# Replacements in a nanobody against Gll1955

The target is the Gloeobacter protein Gll1955, or possibly one domain of it.

Target sequence: MNAPPYSLAAKELANAEALQELIISLLVESLEEEQIDPEDIDLRQPLGSYGLSSVQALVLLGKLEKQVGFALSPTVLWNYPTIQALAGWLVEEIEAAAHRQEI

Starting nanobody, numbered sequentially along the chain: QVQLVESGGGLVQAGGSLRLSCAASGFTGEIVTEYWYRQAPGKEREWVAAIRVRSGSTRYADSVKGRFTISRDNAKNTVYLQMNSLKPEDTAVYYCNVLFKSPSGLYSVYWGQGTQVTVSA

Predicted complex (target, then binder):
């Protein structure tokens, strides 16, 4: 593989505001037929409360994996079910991944 | 790659106004959201304002609500921060920041270099 480690590109995403906005965008895309207004999304509501199916949740998780460049367990959405919690956890994981690359 | 150039900072007396600009260039893809942050000496960088490009909706930190207005000229890919009723505690380096989506669907964050705003009593 000649591609650079995803952790270098992901460092700039260690920013809770940006990650929250990114996750909102992915959620709106996943629920396109529901036509959810991004302005109505509450960062403290569980993702499942917006009618996200199990398949849609796995697709969203896969998009996040592609974005951050490391594997995400399916249990992440169970442990961090709100946008606020998920983004906060991701900041820490991205920073941890970036730190390991620097060593 | 995306390049952000801030301008409009300077020295102003309390109660005065300034308008900051941040011009974005050098990209193919979509700017999703643009932000203004600021950092005062010895303090952590803090979020000030945001605008969603597609909807035009805006959000503000409580400390600047009613005094600052974020806006965007889509034709110029330029975001503005109109700062009115400036106070000495608004003194900081102001940074523009963008959440960008590439044509491949990957997101990235870019920062400008910052522009100094100094508000004298």

Every structure and binding outcome here is a computed prediction rather than a measurement.

## Round 1: Y35W/F100Y/L106I

The predicted affinity conferred by Y35W/F100Y/L106I exceeds that of the starting design, making this variant the incumbent. In CDR1, Y35 rests against target E17, whereas the larger W35 also covers A18 and E21 on the same helix. In CDR3, position 100 has no lasting contact before or after, and position 106 only grazes target Q67 either way. Two hydrogen bonds appear elsewhere, from framework W47 to target E17 and from the binder's G105 to target Q67 through the backbone. The broad tryptophan ring is a plausible source of the gain, but the replacements are not tested separately.

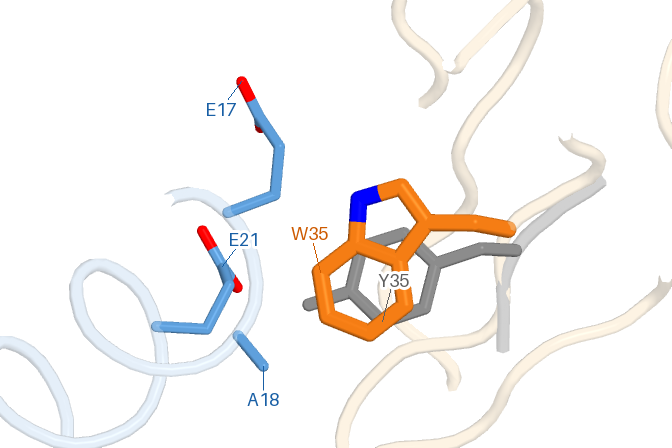
Y35W beside target E17, A18 and E21, with the old side chain in gray, the new one in orange and target residues in blue. Dashes in these pictures mark polar contacts in a single prediction; the text goes by what most predictions agree on, which may be fewer bonds.

## Round 2: T33N/Y107S

Predicted binding with T33N/Y107S worsens sharply. In the incumbent, T33 in CDR1 touches and hydrogen-bonds to target E21. Y107 in CDR3 lies against target L22, S25 and Q67, with a hydrogen bond to E29 and a backbone one to Q67. The variant cannot be placed reliably, so its contacts are unknown. Serine is too small to cover the ring's patch, and asparagine changes the reach of position 33, so either could be responsible.

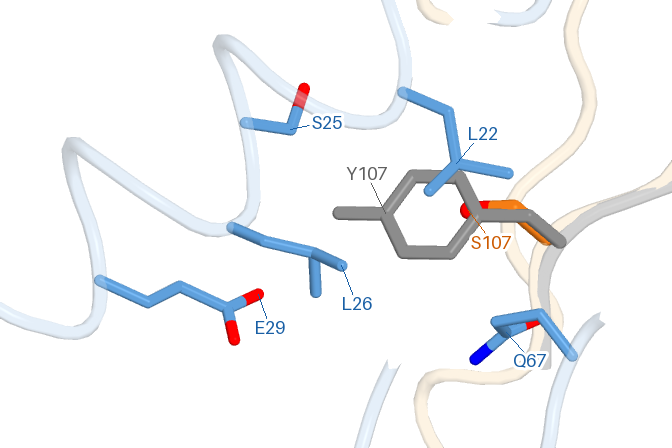
Y107S overlaid on the earlier design's pose, with target L22, S25, L26, E29 and Q67.

## Round 3: L99T

Against the incumbent, L99T is at a large disadvantage in predicted binding. L99 in CDR3 nestles against target E21 and L22, and with threonine there is no dependable model of the complex. This lone replacement suggests that the site needs leucine's reach and nonpolar surface, which a short side chain bearing a hydroxyl cannot supply.

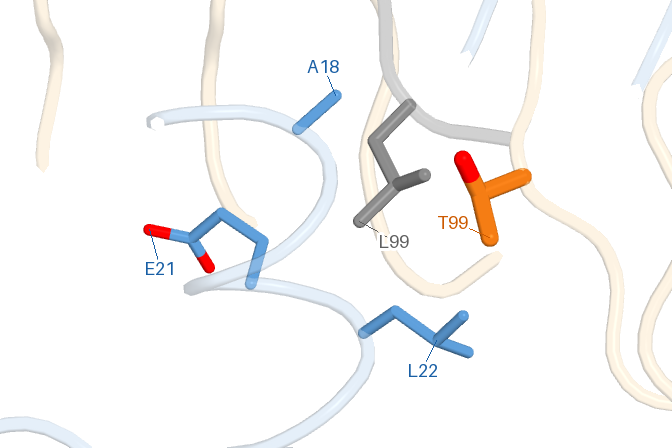
L99T near target A18, E21 and L22.

## Round 4: W35Y/S55T/I106E

The modelled affinity conferred by W35Y/S55T/I106E trails far behind the incumbent's, and the binding position becomes uncertain. The variant gives up tryptophan's coverage of target E17, A18 and E21, and adds a methyl group to S55 in CDR2, which hydrogen-bonds to target E39. It also turns I106, in slight contact with target Q67, into a negative charge near an acidic surface. The starting design already accommodates Y35, so the other replacements may well contribute.

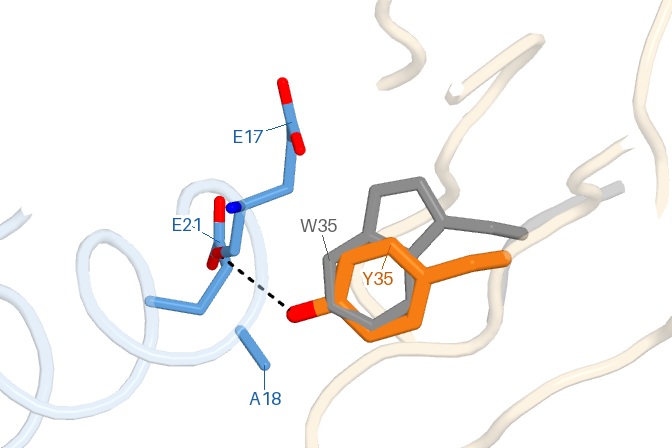
W35Y beside target E17, A18 and E21.

## Round 5: Y107K/V109N

With Y107K/V109N, binding is expected to worsen greatly. The incumbent sets Y107 against target L22, S25 and Q67, and V109, also in CDR3, against target E12. Both become more polar, and no convincing arrangement emerges. Lysine might seem suited to the nearby target E29, but a flexible charged chain is probably a poor substitute for a flat ring. The asparagine's share of the loss is unknown.

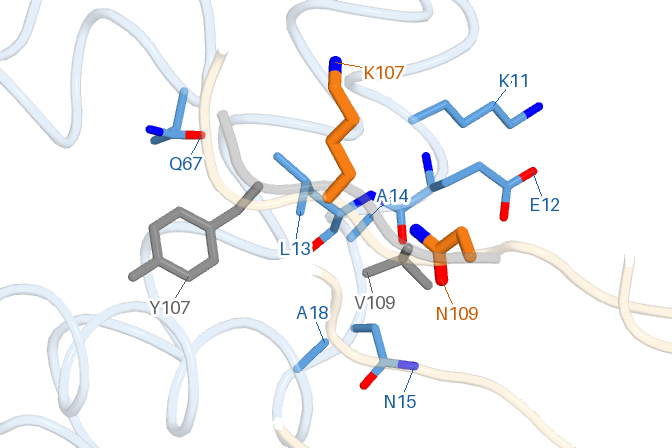
Y107K/V109N superimposed on the earlier design's pose, with target K11, E12, L13, A14, N15, A18 and Q67.

## Round 6: R52D/I106S/Y107R

Comparing R52D/I106S/Y107R with the incumbent, the predicted binding advantage goes overwhelmingly to the incumbent. R52 in CDR2 forms salt bridges with target E21 and E39 and leans on P38. Aspartate reverses that charge and would be expected to repel both glutamates. The variant also loses the Y107 ring and shrinks the lightly engaged I106. With no trustworthy pose, the blame cannot be divided.

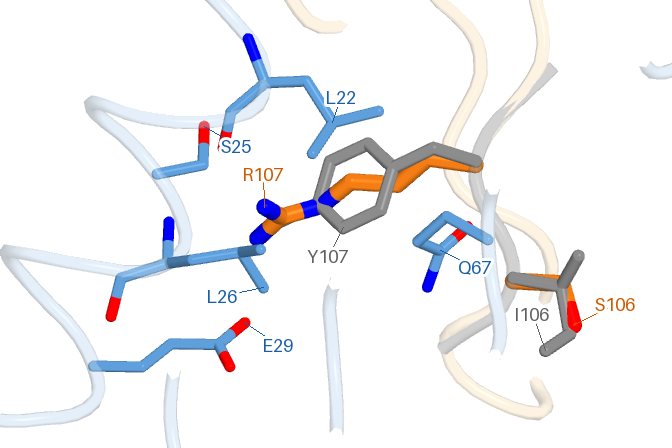
Y107R and I106S on the earlier design's pose, with target L22, S25, L26, E29 and Q67.

## Round 7: L99W/Y107F/V109G

The computed affinity conferred by L99W/Y107F/V109G falls far short of the incumbent's, and the variant finds no settled position. Tryptophan may crowd the place where L99 meets target E21 and L22. Phenylalanine keeps the ring at 107 but lacks the hydroxyl to bond with target E29, while glycine removes the side chain touching target E12. Among such large changes, the value of the hydroxyl alone stays unresolved.

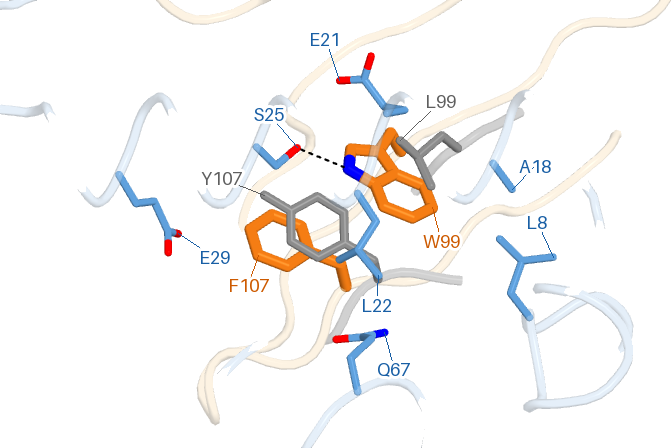
Y107F and L99W among target L8, A18, E21, L22, S25, E29 and Q67.

## Round 8: R52L/S55K/N97Y

Modelled binding with R52L/S55K/N97Y deteriorates severely. Leucine cannot make R52's salt bridges to target E21 and E39, and lysine displaces the serine that hydrogen-bonds to E39. Tyrosine adds bulk in CDR3, where N97 only brushes target N15. The resulting complex is too uncertain to interpret, but a positive charge at 55 evidently does not rescue this combination.

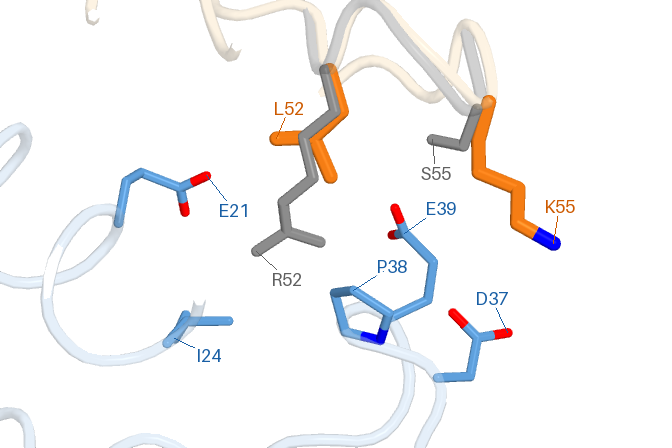
R52L and S55K laid over the earlier design's pose, with target E21, I24, D37, P38 and E39.

## Round 9: R52L/V109E

Between R52L/V109E and the incumbent, predicted binding strongly favors the incumbent. The variant, which has no reliable placement, again lacks the arginine that bridges target E21 and E39. It also introduces a glutamate where V109 meets target E12. Lost attraction and added repulsion are both reasonable explanations.

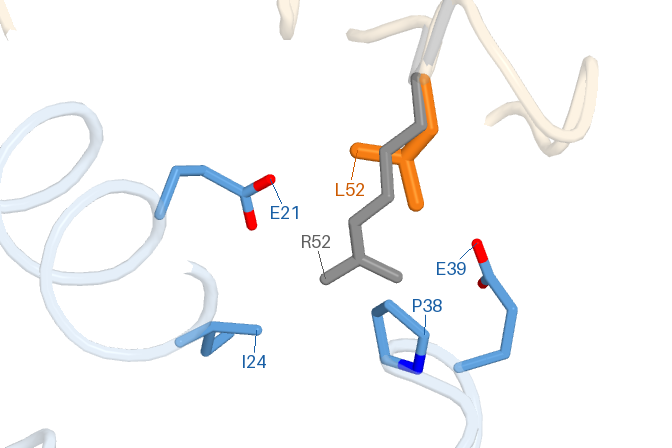
R52L overlaid on the earlier design's pose, with target E21, I24, P38 and E39.

## Round 10: S108Y

The predicted affinity conferred by S108Y surpasses that of the incumbent, and the replacement is carried forward. S108 in CDR3 has no persistent contact, whereas tyrosine reaches target A9, near the N-terminus. The loop's other contacts shift too: binder I106 now rests on target K66, while the G105 backbone hydrogen bond to target Q67 and the Y107 bond to target E29 disappear. The added nonpolar contact seems to outweigh those losses.

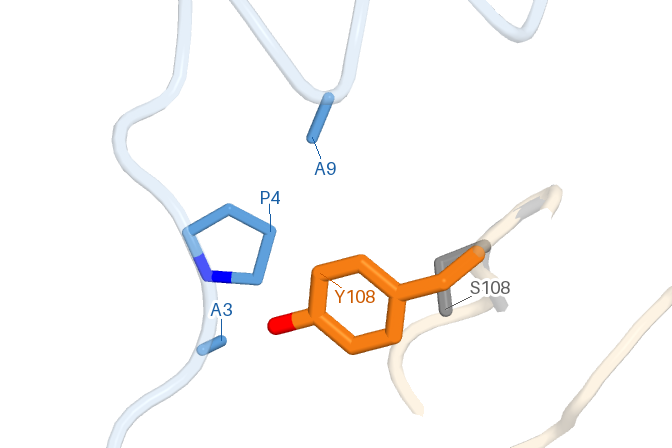
S108Y near target A3, P4 and A9.

## Round 11: S57G/V109L

Predicted binding with S57G/V109L improves, and this variant becomes the incumbent. In CDR2, S57 touches and hydrogen-bonds to target E39, which glycine only skims. In CDR3, V109 lies against target E12 and L13, whereas the longer leucine settles against N15 and A18. A better fit for leucine could explain the gain, although glycine's backbone freedom may also help. The S57 hydrogen bond appears dispensable in this setting.

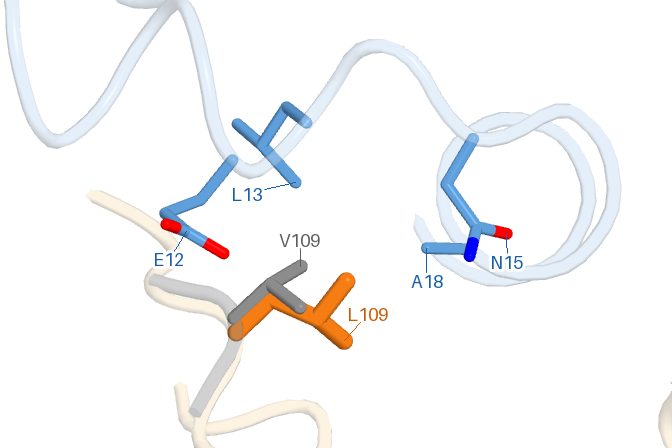
V109L among target E12, L13, N15 and A18.

## Round 12: S104N

S104N and the incumbent are roughly tied in predicted binding, so serine stays. Both side chains make only glancing contact with target K66. This CDR3 position lies at the rim of the interface, where exchanging small polar residues probably changes little.

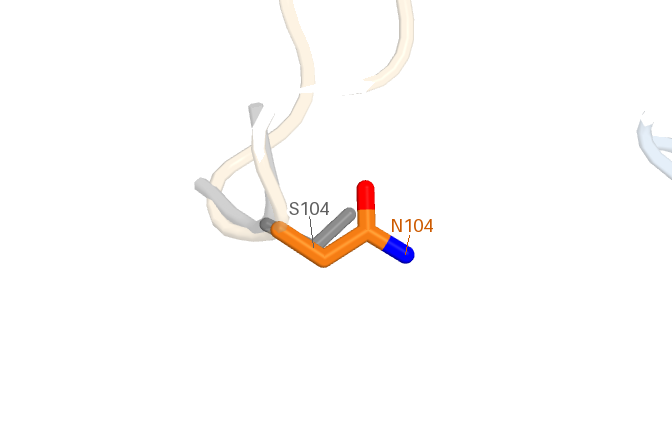
S104N, with no target residue close enough to be drawn.

## Round 13: R52L

The expected affinity conferred by R52L alone is far below the incumbent's. Arginine lies along target E21, P38 and E39 and pairs with both glutamates, while the leucine variant has no credible docked position. Leucine offers nonpolar surface but neither the charge nor the length, which suggests that the salt bridges anchor the binder. This replacement could by itself account for the losses in rounds 8 and 9.

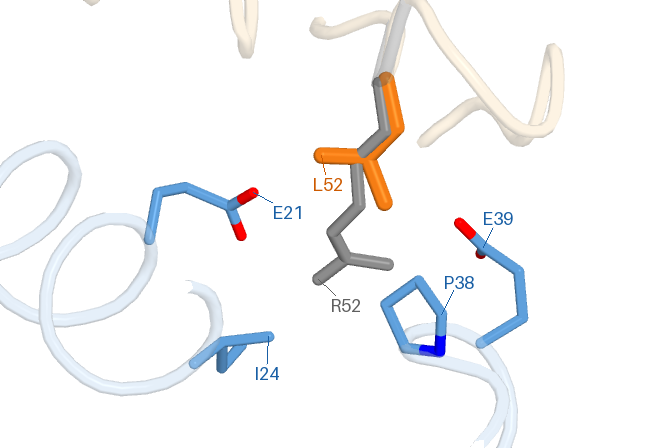
R52L superimposed on the earlier design's pose, with target E21, I24, P38 and E39.

## Round 14: L99V/Y108G/L109Y

Computed binding with L99V/Y108G/L109Y worsens drastically, leaving the complex ill-defined. Valine shortens the side chain that meets target E21 and L22. Glycine removes the Y108 ring, which in the current incumbent lies against target P4. Tyrosine may be too bulky where L109 fits against target N15 and A18. Any of these could unseat CDR3.

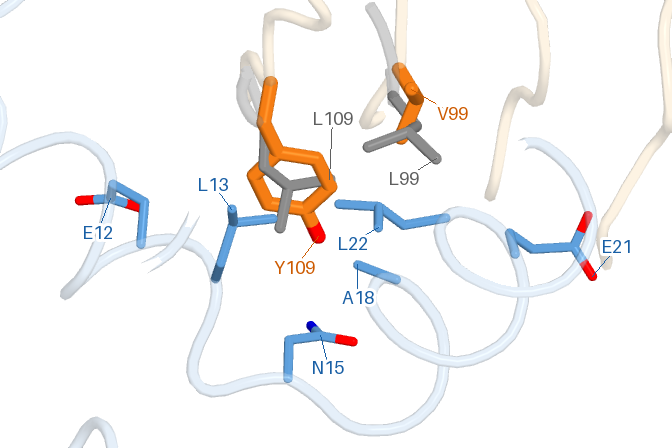
L109Y and L99V on the earlier design's pose, with target E12, L13, N15, A18, E21 and L22.

## Round 15: Y100L/Y107I/Y108N

Set against Y100L/Y107I/Y108N, the incumbent holds a wide advantage in predicted binding. Y100 has no regular target contact, but Y107 now spans target L22, S25, L26 and Q67, with a hydrogen bond to S25 and a backbone one to Q67. Y108 covers target P4. The variant's placement is doubtful, perhaps because neither isoleucine nor asparagine reproduces those broad ring contacts. An effect of position 100 on loop shape is also possible.

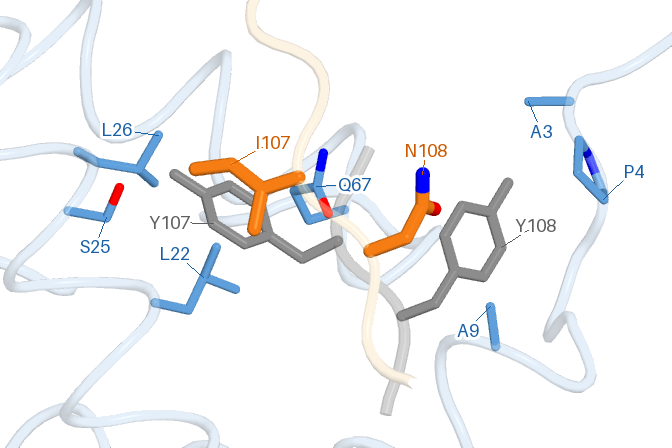
Y107I and Y108N with target A3, P4, A9, L22, S25, L26 and Q67.

## Round 16: I106T

The predicted affinity conferred by I106T about equals that of the incumbent, which keeps isoleucine. I106 rests on target K66, while threonine gives up that contact and merely grazes Q67. The K66 contact therefore seems to contribute little, in contrast to the leucine contacts at position 99, where threonine is costly.

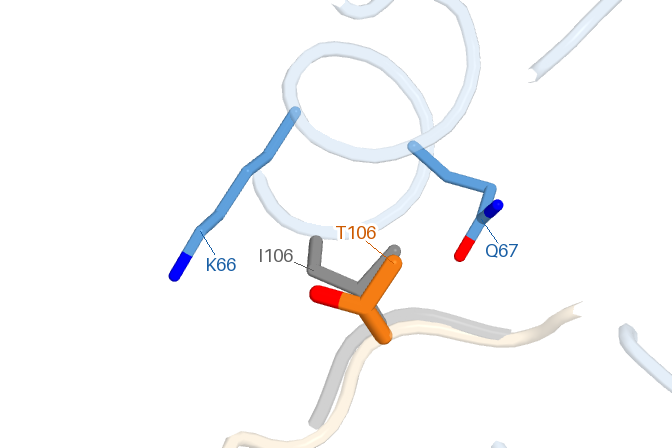
I106T beside target K66 and Q67.

## Round 17: R52N

Predicted binding with R52N worsens substantially. Asparagine keeps only faint contact with target E21, P38 and E39, and both salt bridges vanish. Together with the leucine result, this suggests that neither polarity nor nonpolar bulk is enough here without arginine's long reach and positive charge.

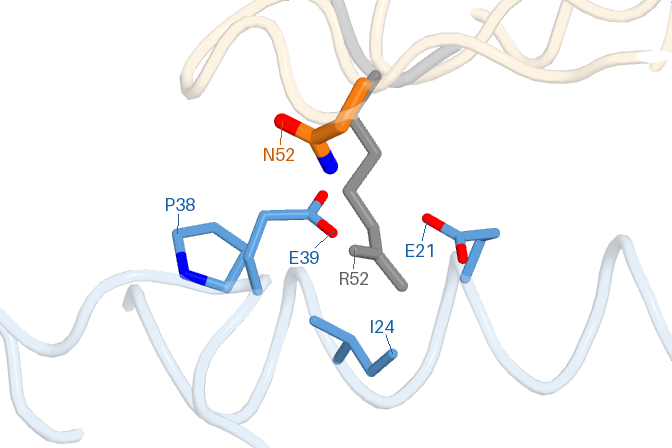
R52N near target E21, I24, P38 and E39.

## What this target wants from a binder

The best design is the incumbent from round 11, carrying Y35W/S57G/F100Y/L106I/S108Y/V109L. It is predicted to bind far better than the starting nanobody, with a confidently modelled interface.

Final sequence: QVQLVESGGGLVQAGGSLRLSCAASGFTGEIVTEWWYRQAPGKEREWVAAIRVRSGGTRYADSVKGRFTISRDNAKNTVYLQMNSLKPEDTAVYYCNVLYKSPSGIYYLYWGQGTQVTVSA

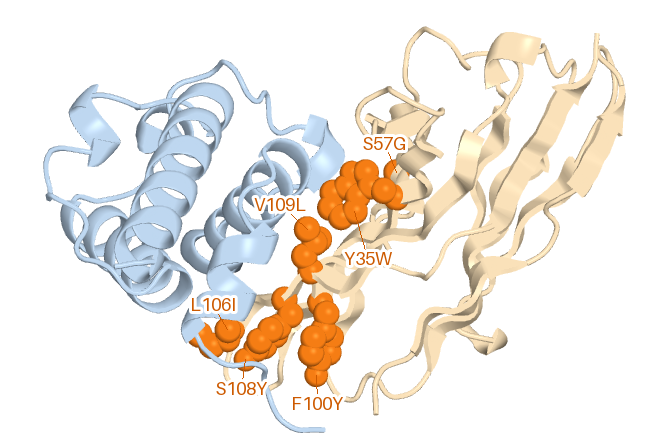
The whole final complex, with the target in pale blue, the binder in pale orange and side chains that differ from the start as orange spheres.

The predictions favor positive charges and hydrogen-bond donors facing the target's glutamates. The clearest case is binder R52, which bridges target E21 and E39. In the final model, binder R59 also pairs with target E17 and E21, and binder K101 with target E29, although neither is varied. Binder T33, W47 and S55 hydrogen-bond to target E21, E17 and E39, respectively.

Among these polar contacts, the predictions favor well-fitted nonpolar and aromatic side chains. Single replacements support leucine at binder position 99, against target E21 and L22, and tyrosine at 108, toward the target's N-terminus. Combined replacements give less direct support to tryptophan at 35 over target E17, A18 and E21, leucine at 109 against target N15 and A18, and tyrosine at 107 across target L22, S25, L26 and Q67. Binder positions 104 and 106 tolerate the modest changes tested there singly, with no predicted gain.

The predictions argue against removing the charge at binder position 52 or putting a small polar residue at 99. Every variant that replaces Y107 or adds an acidic residue also fares much worse, though always alongside other replacements.